# Fitting a Nanobody to a Charged Helical Surface

A protein surface that mixes acidic and basic side chains with small nonpolar patches poses a double problem. A binder must cover the patches while offering partners to the polar groups it shields from water. The site considered here, made of helices and adjoining loops on a stress-response A/B barrel domain-containing protein from Myxococcia, is such a surface.

Target sequence: MIERIVLFKLKEEHCNDAARAEFAERTRNDLGALKGVRSVSVGVPADEASEASWDISIVVRFDSMDDVRRYISDPEHRAYVDGYAAPRIEVRKAWNFEV

Starting nanobody (VHH) sequence: QVQLQESGGGLVQAGGSLRLSCVASGRDLSDANWVWFRQAPGKERKFVAAITPTGTNYAESVKGRFTISRDNAKNTVHLQMNSLKPEDTAVYYCHSFDRAEKEDYWGKGTQVTVSS

Predicted starting complex, target first:
Amino acid sequence: MIERIVLFKLKEEHCNDAARAEFAERTRNDLGALKGVRSVSVGVPADEASEASWDISIVVRFDSMDDVRRYISDPEHRAYVDGYAAPRIEVRKAWNFEV
Amino acid sequence: QVQLQESGGGLVQAGGSLRLSCVASGRDLSDANWVWFRQAPGKERKFVAAITPTGTNYAESVKGRFTISRDNAKNTVHLQMNSLKPEDTAVYYCHSFDRAEKEDYWGKGTQVTVSS
Repeated sequence: MIERIVLFKLKEEHCNDAARAEFAERTRNDLGALKGVRSVSVGVPADEASEASWDISIVVRFDSMDDVRRYISDPEHRAYVDGYAAPRIEVRKAWNFEV
Repeated sequence: QVQLQESGGGLVQAGGSLRLSCVASGRDLSDANWVWFRQAPGKERKFVAAITPTGTNYAESVKGRFTISRDNAKNTVHLQMNSLKPEDTAVYYCHSFDRAEKEDYWGKGTQVTVSS
């Protein structure tokens, strides 16, 4: 089992509760349907201190690193990243963990 | 057997317009995700535009110039390309993802050439 964790800092014009909620809902819908995705969880900051750090958290689970590699290059994942996420984000960090 | 067929490509001068179509056969794809990609010679295939049940997305390089739309009655997706530039020259591929079956399909592509 692989757990992929992604954190986004959004561009300033999107750093508000409504924009974060919209981003999170779109991300759940777009990524949750993809091949190899066992589960997706998308969070928004729970307090002001967390808002100062990151705007969006994404946790995606896969059976293996092979599934992660296929997901990263999946045309649907590219459409989400290039069409929706990238224009709205300032910083992205991502990790893959064995769990 | 599902097949996607692109049409509407061709040669056009810079500043001109083209309308691409992608028709699906073999399955009703009205609830699918539809994506246009393009590939210039010697380069990686790049995202252009998508239409899904939740909305539309565009690459920054085409935003404001291209419009994706669908006609579910005809199992067809369109890409209206306005204000074309030489850098839009590529083979344009239609891709569809059936969310229920988790199956994806590719068209064979249509050439778009924009002359300066």

Residues are numbered sequentially along each chain, without an antibody numbering scheme. All structures are computed, and each effect comes from comparing predicted interfaces rather than from measurement. Every variant is built on the baseline, the best design up to that point.

## 1. W34R

If W34R is applied to the binder, binding is predicted to go up. Neither tryptophan nor arginine makes a lasting contact with the target from this CDR1 position, and neighboring binder V35 loses its packing against target A79. The contacts do not explain the gain. W34R is carried forward.

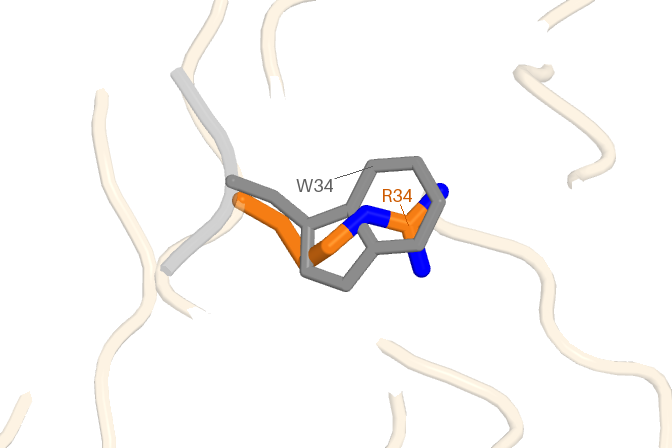
W34R, with the old side chain in gray and the new in orange; target residues, blue in other close-ups, are too distant to appear. Dashes in these pictures mark polar contacts in a single prediction; only those that persist from model to model count as bonds in the text.

## 2. T54Y and N57D

Given T54Y and N57D in CDR2, the binder is expected to bind the target better. Binder T54 hydrogen-bonds to target R26 and D30 and rests against R26 and N29; tyrosine keeps that packing and hydrogen-bonds to N29 instead. At binder position 57, aspartate turns a hydrogen bond with target R26 into a salt bridge while still lying against target G83 and Y84. Binder N33 stops packing against target E76.

A broader ring and a complementary charge are both plausible benefits, but this variant cannot separate them. Both changes enter the baseline.

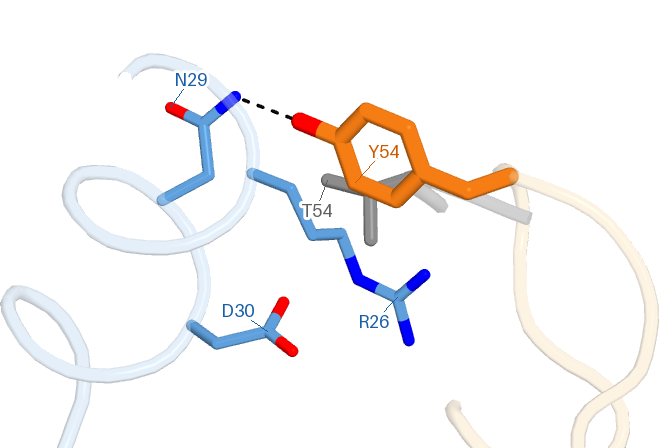
T54Y beside target R26, N29 and D30.

## 3. Y54Q and H95F

Together, Y54Q and H95F are predicted to impair binding severely. In the baseline, binder Y54 lies against target R26 and N29, while H95 in CDR3 contacts target P75 and E76 and hydrogen-bonds to the latter. Glutamine removes an aromatic face, and phenylalanine lacks histidine's polar nitrogens. The variant cannot be placed reliably on the target, so its contacts are unknown, and either change could be responsible. Neither is kept.

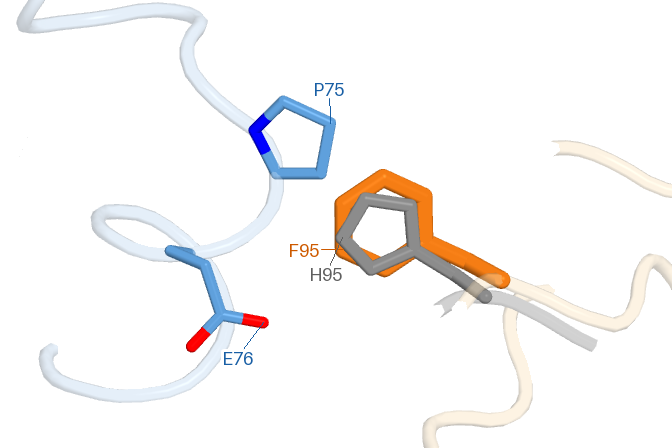
H95F with target P75 and E76.

## 4. H95K

In the H95K variant, predicted recognition of the target is far poorer. Lysine might seem a natural partner for target E76, yet no dependable arrangement of the complex emerges. A flexible, charged chain may be a poor substitute for a compact ring seated against target P75 and E76. The baseline retains H95.

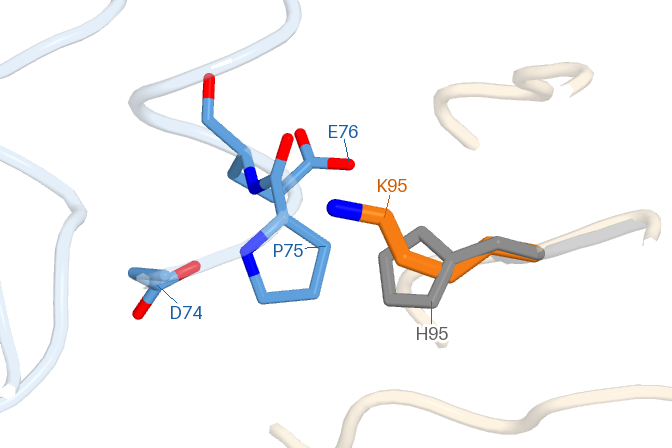
H95K superimposed on the baseline pose, near target D74, P75 and E76.

## 5. F97Y

The modelled complex with the binder bearing F97Y is likely tighter than with the baseline. Phenylalanine at this CDR3 position lies against target K35 and E76. Tyrosine preserves those contacts and adds a hydrogen bond to the backbone of target A33. The added hydroxyl probably helps by anchoring a ring that already fits. F97Y joins the baseline.

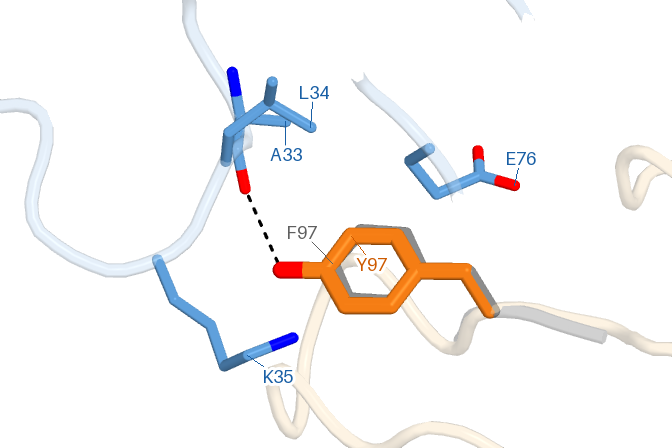
F97Y among target A33, L34, K35 and E76.

## 6. Y97H

With Y97H, the computed interaction is greatly undermined. Histidine keeps the hydrogen bond to the target A33 backbone and the contact with E76, but no longer packs against K35. Binder H95 regains a hydrogen bond to target E76, absent from the current baseline, without rescuing the variant. The smaller ring apparently covers too little of the target lysine's hydrocarbon stem. Y97 stays.

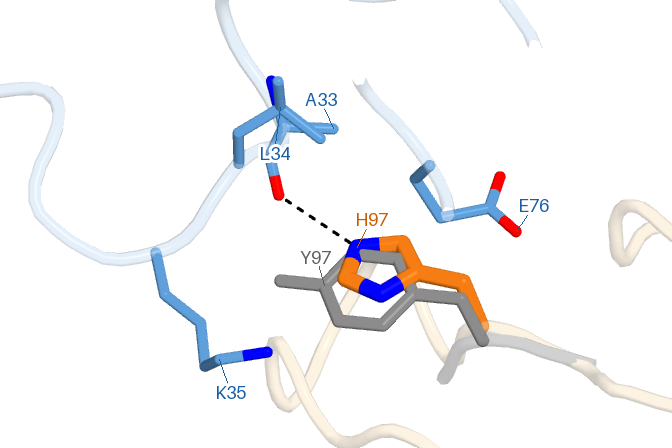
Y97H with target A33, L34, K35 and E76.

## 7. H95L and K102M

If H95L and K102M are applied to CDR3, predicted binding goes down sharply. Leucine replaces the flat ring against target P75 and E76 with a branched aliphatic group. Methionine removes a positive charge at the rim, where binder K102 only grazes target A33, L34 and K35. The resulting complex is too uncertain to interpret, and the loss cannot be divided between the changes. Both are discarded.

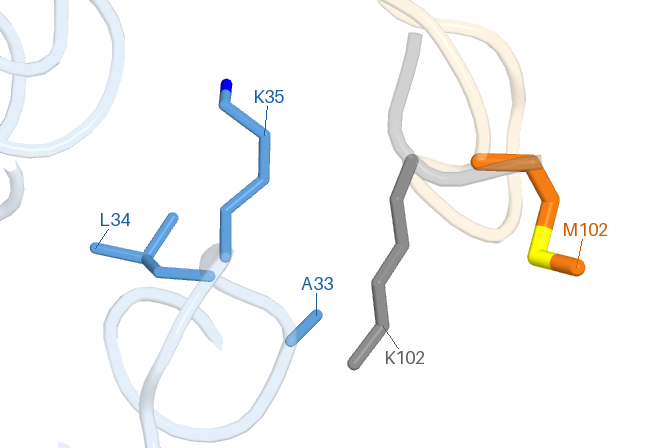
K102M overlaid on the baseline pose, beside target A33, L34 and K35.

## 8. Y58M

Given Y58M, the binder is expected to bind the target about as well as before. Tyrosine and methionine alike merely brush target D82 and G83 from this CDR2 position, so there is probably little interaction to lose. The baseline keeps Y58.

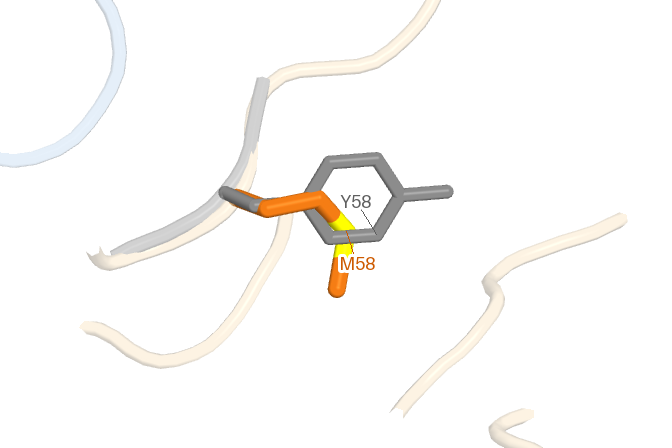
Y58M, with no target residue near enough to be drawn.

## 9. D104F

D104F is predicted to impair binding greatly. Binder D104, in CDR3, forms a salt bridge with target K35 but also sits near the like charge of target D74. Phenylalanine removes both attraction and repulsion while adding bulk, and no trustworthy binding geometry results. The salt bridge may be worth more than the repulsion costs, or the ring may not fit. D104 is retained.

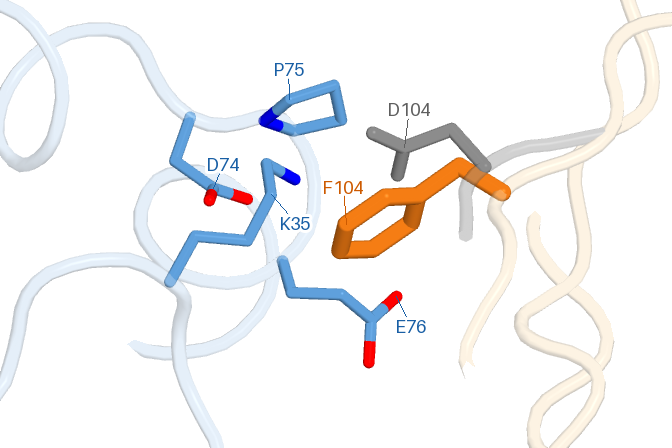
D104F placed on the baseline pose, with target K35, D74, P75 and E76.

## 10. R99E

In the R99E variant, computed recognition is much poorer. Binder R99, in CDR3, hydrogen-bonds to the backbone of target N29 and leans against A33. Glutamate is shorter, cannot donate that bond, and would bring negative charge toward target D30. These explanations remain inferences because the variant's position on the target is unresolved. R99 stays.

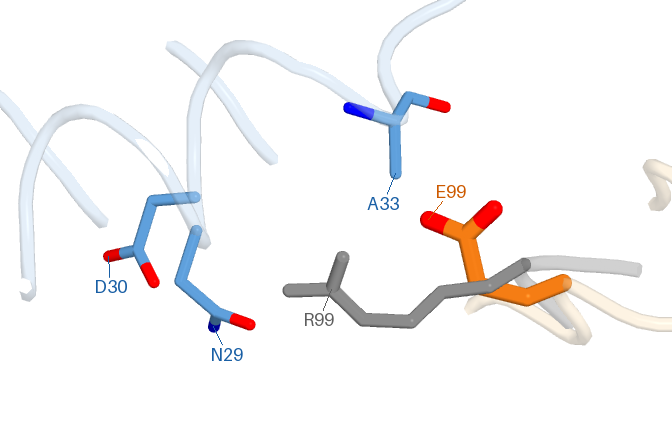
R99E superimposed on the baseline pose, near target N29, D30 and A33.

## 11. Y97W

The complex with the binder bearing Y97W is predicted to be far looser than with the baseline. Tryptophan still covers target K35 and E76 but loses the hydrogen bond to the A33 backbone. Binder R99 also loses its packing against target A33, although binder H95 gains a hydrogen bond to target E76. A larger aromatic surface seems unable to replace a well-placed hydroxyl. The change is dropped.

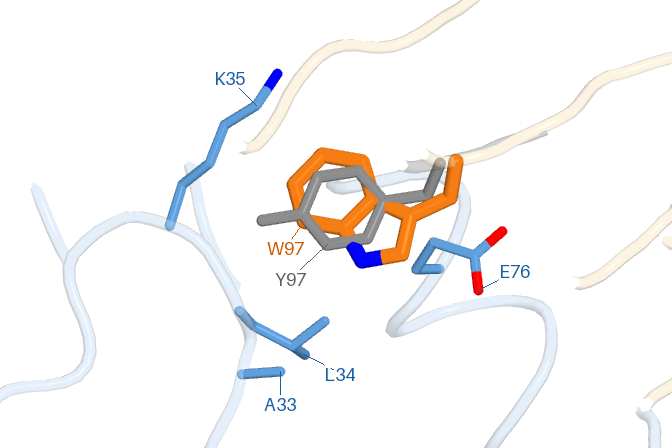
Y97W among target A33, L34, K35 and E76.

## 12. R34W and Y54T

With R34W and Y54T, both returns to starting residues, the modelled interaction is undermined. Binder position 34 still has no stable target contact, and threonine gives up the tyrosine's packing against target R26 and N29. Gains elsewhere do not compensate: binder N33 and V35 pack against target E76 and A79, respectively, and binder R99 adds a hydrogen bond to target N29. The missing ring is a plausible cause, but R34W may contribute too. The baseline stands.

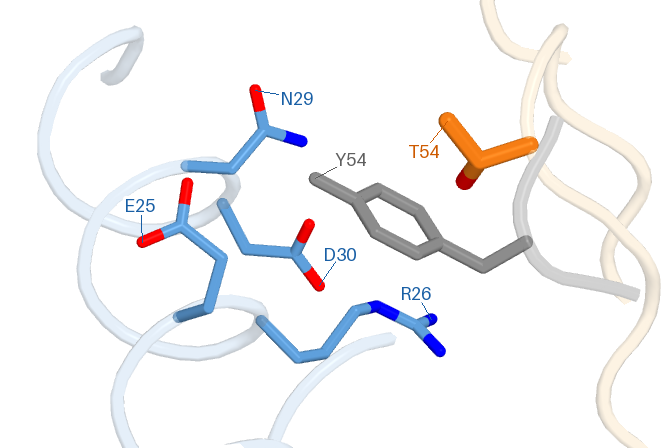
Y54T beside target E25, R26, N29 and D30.

## 13. D57V and R99Q

If D57V and R99Q are applied, binding is expected to fall steeply. Valine cannot reproduce the salt bridge from binder D57 to target R26. Glutamine lacks the charge and reach of binder R99, which extends to the target N29 backbone and A33. The variant has no reliable bound orientation, and either change could account for the decline. Neither is adopted.

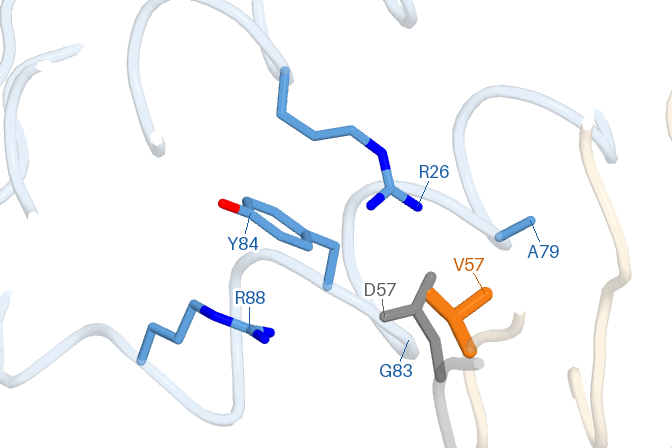
D57V with target R26, A79, G83, Y84 and R88.

## 14. Y54F and Y58F

Given Y54F and Y58F, the binder is predicted to bind the target much as the baseline does. Binder F54 keeps the packing against target R26 and N29, and F58 remains at the fringe of target D82 and G83. Both hydroxyls therefore appear dispensable. With no clear gain, the tyrosines remain.

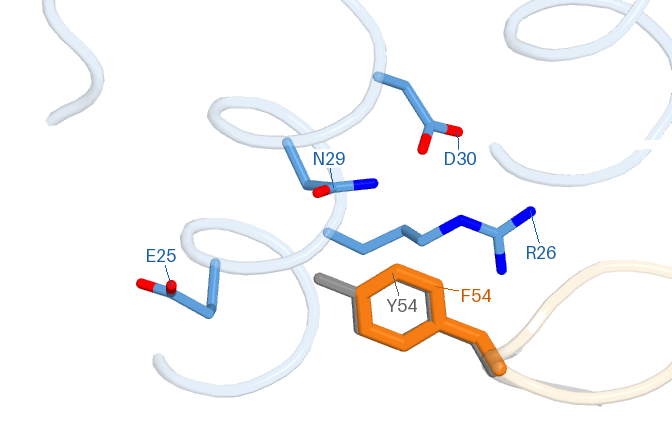
Y54F near target E25, R26, N29 and D30.

## 15. Y54L

Y54L probably impairs binding, as modelled. Leucine contacts target R26 and N29 just as tyrosine does, so the identity of the partners does not explain the loss. An aromatic face may lie better against the planar groups of arginine and asparagine than a branched chain can. Y54 is kept.

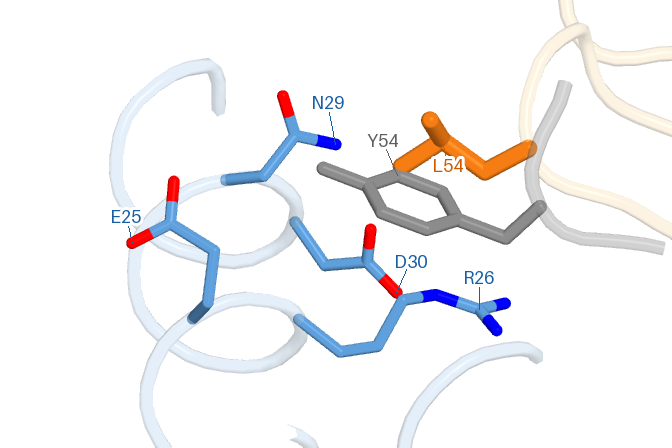
Y54L beside target E25, R26, N29 and D30.

## 16. K102E

In the K102E variant, predicted recognition is poorer. Binder K102 skims target A33, L34 and K35, whereas glutamate only skims K35 and forms no salt bridge with it. Such marginal contacts leave the loss unexplained, but they show that a nearby opposite charge does not guarantee an ion pair. K102 stays.

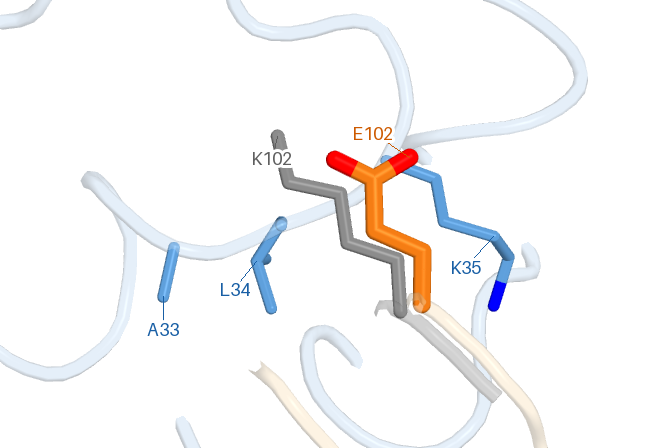
K102E with target A33, L34 and K35.

## 17. Y54L and A59E

The computed complex with the binder bearing Y54L and A59E is far looser than with the baseline. Leucine again rests against target R26 and N29, while position 59 in CDR2 lightly touches target D82 as either alanine or glutamate. Because Y54L alone costs less, A59E appears to add a penalty, perhaps through repulsion between carboxylates. Both changes are discarded.

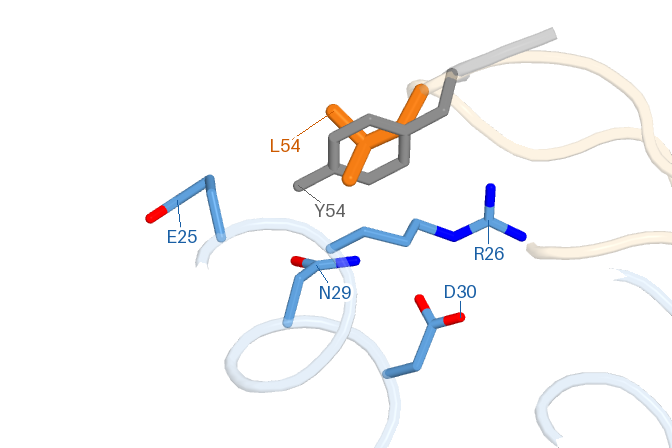
Y54L in the double variant, near target E25, R26, N29 and D30.

## 18. T52Q and H95M

With T52Q and H95M, the predicted interaction is undermined. Methionine preserves the histidine's packing against target P75 and E76. In CDR2, binder T52 grazes target R26, and glutamine extends this slight contact to D30 and E76. Binder Y54 gains packing and a hydrogen bond with target D30, and binder E60 meets target P87. These added contacts do not explain the loss, which cannot be assigned to either change. The baseline is unchanged.

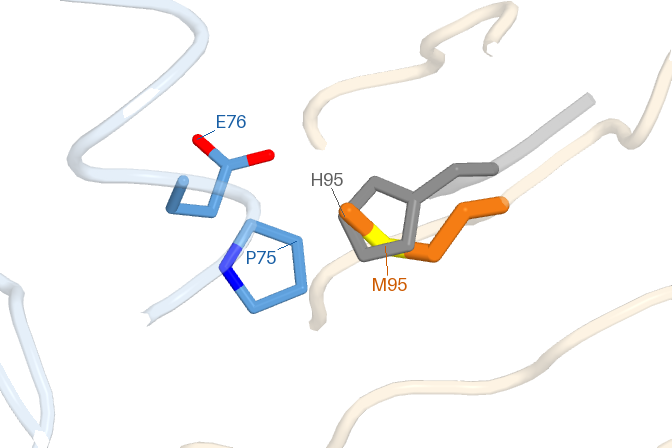
H95M beside target P75 and E76.

## 19. Y97I

If Y97I is applied, predicted binding drops greatly. Isoleucine keeps contact with target E76 but loses both the packing against K35 and the hydrogen bond to the A33 backbone. Binder R99 also loses its bond to the target N29 backbone. A short, branched side chain probably cannot span this part of the site. Y97 is retained.

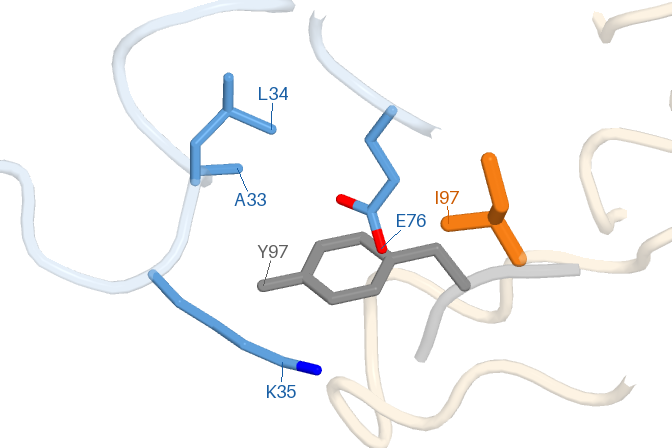
Y97I among target A33, L34, K35 and E76.

## The resulting design

The best design is variant 5, which carries W34R, T54Y, N57D and F97Y. Its interface is modelled with confidence, and it is predicted to bind far better than the starting nanobody.

Final sequence: QVQLQESGGGLVQAGGSLRLSCVASGRDLSDANRVWFRQAPGKERKFVAAITPYGTDYAESVKGRFTISRDNAKNTVHLQMNSLKPEDTAVYYCHSYDRAEKEDYWGKGTQVTVSS

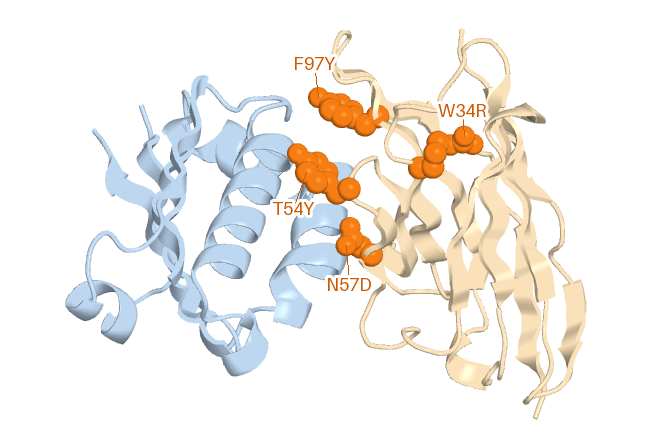
The final complex, with the target in pale blue, the binder in pale orange and side chains that differ from the start as orange spheres.

## What this target wants from a binder

In CDR3, the predictions favor tyrosine at position 97, the only residue tried that both covers target K35 and E76 and bonds to the A33 backbone. They also favor H95 against target P75 and E76, R99 reaching the target N29 backbone, and D104 paired with target K35.

In CDR2, they favor an aromatic ring at position 54 against target R26 and N29, with or without a hydroxyl. Aspartate at 57 complements target R26, although it is never changed alone. In CDR1, R34 is favored for reasons the contacts do not reveal. Other supporting residues are untested: binder N33 hydrogen-bonds to target E76, framework F37 and W106 meet target P75, and framework F47 covers target A79, D82 and G83.

Binder position 58 tolerates the replacements tried. The predictions disfavor histidine, tryptophan or isoleucine at 97, lysine at 95, leucine at 54, phenylalanine at 104, and glutamate at 99, 102 or, apparently, 59. Overall, they favor rings that fit the surface and polar groups that reach a specific partner.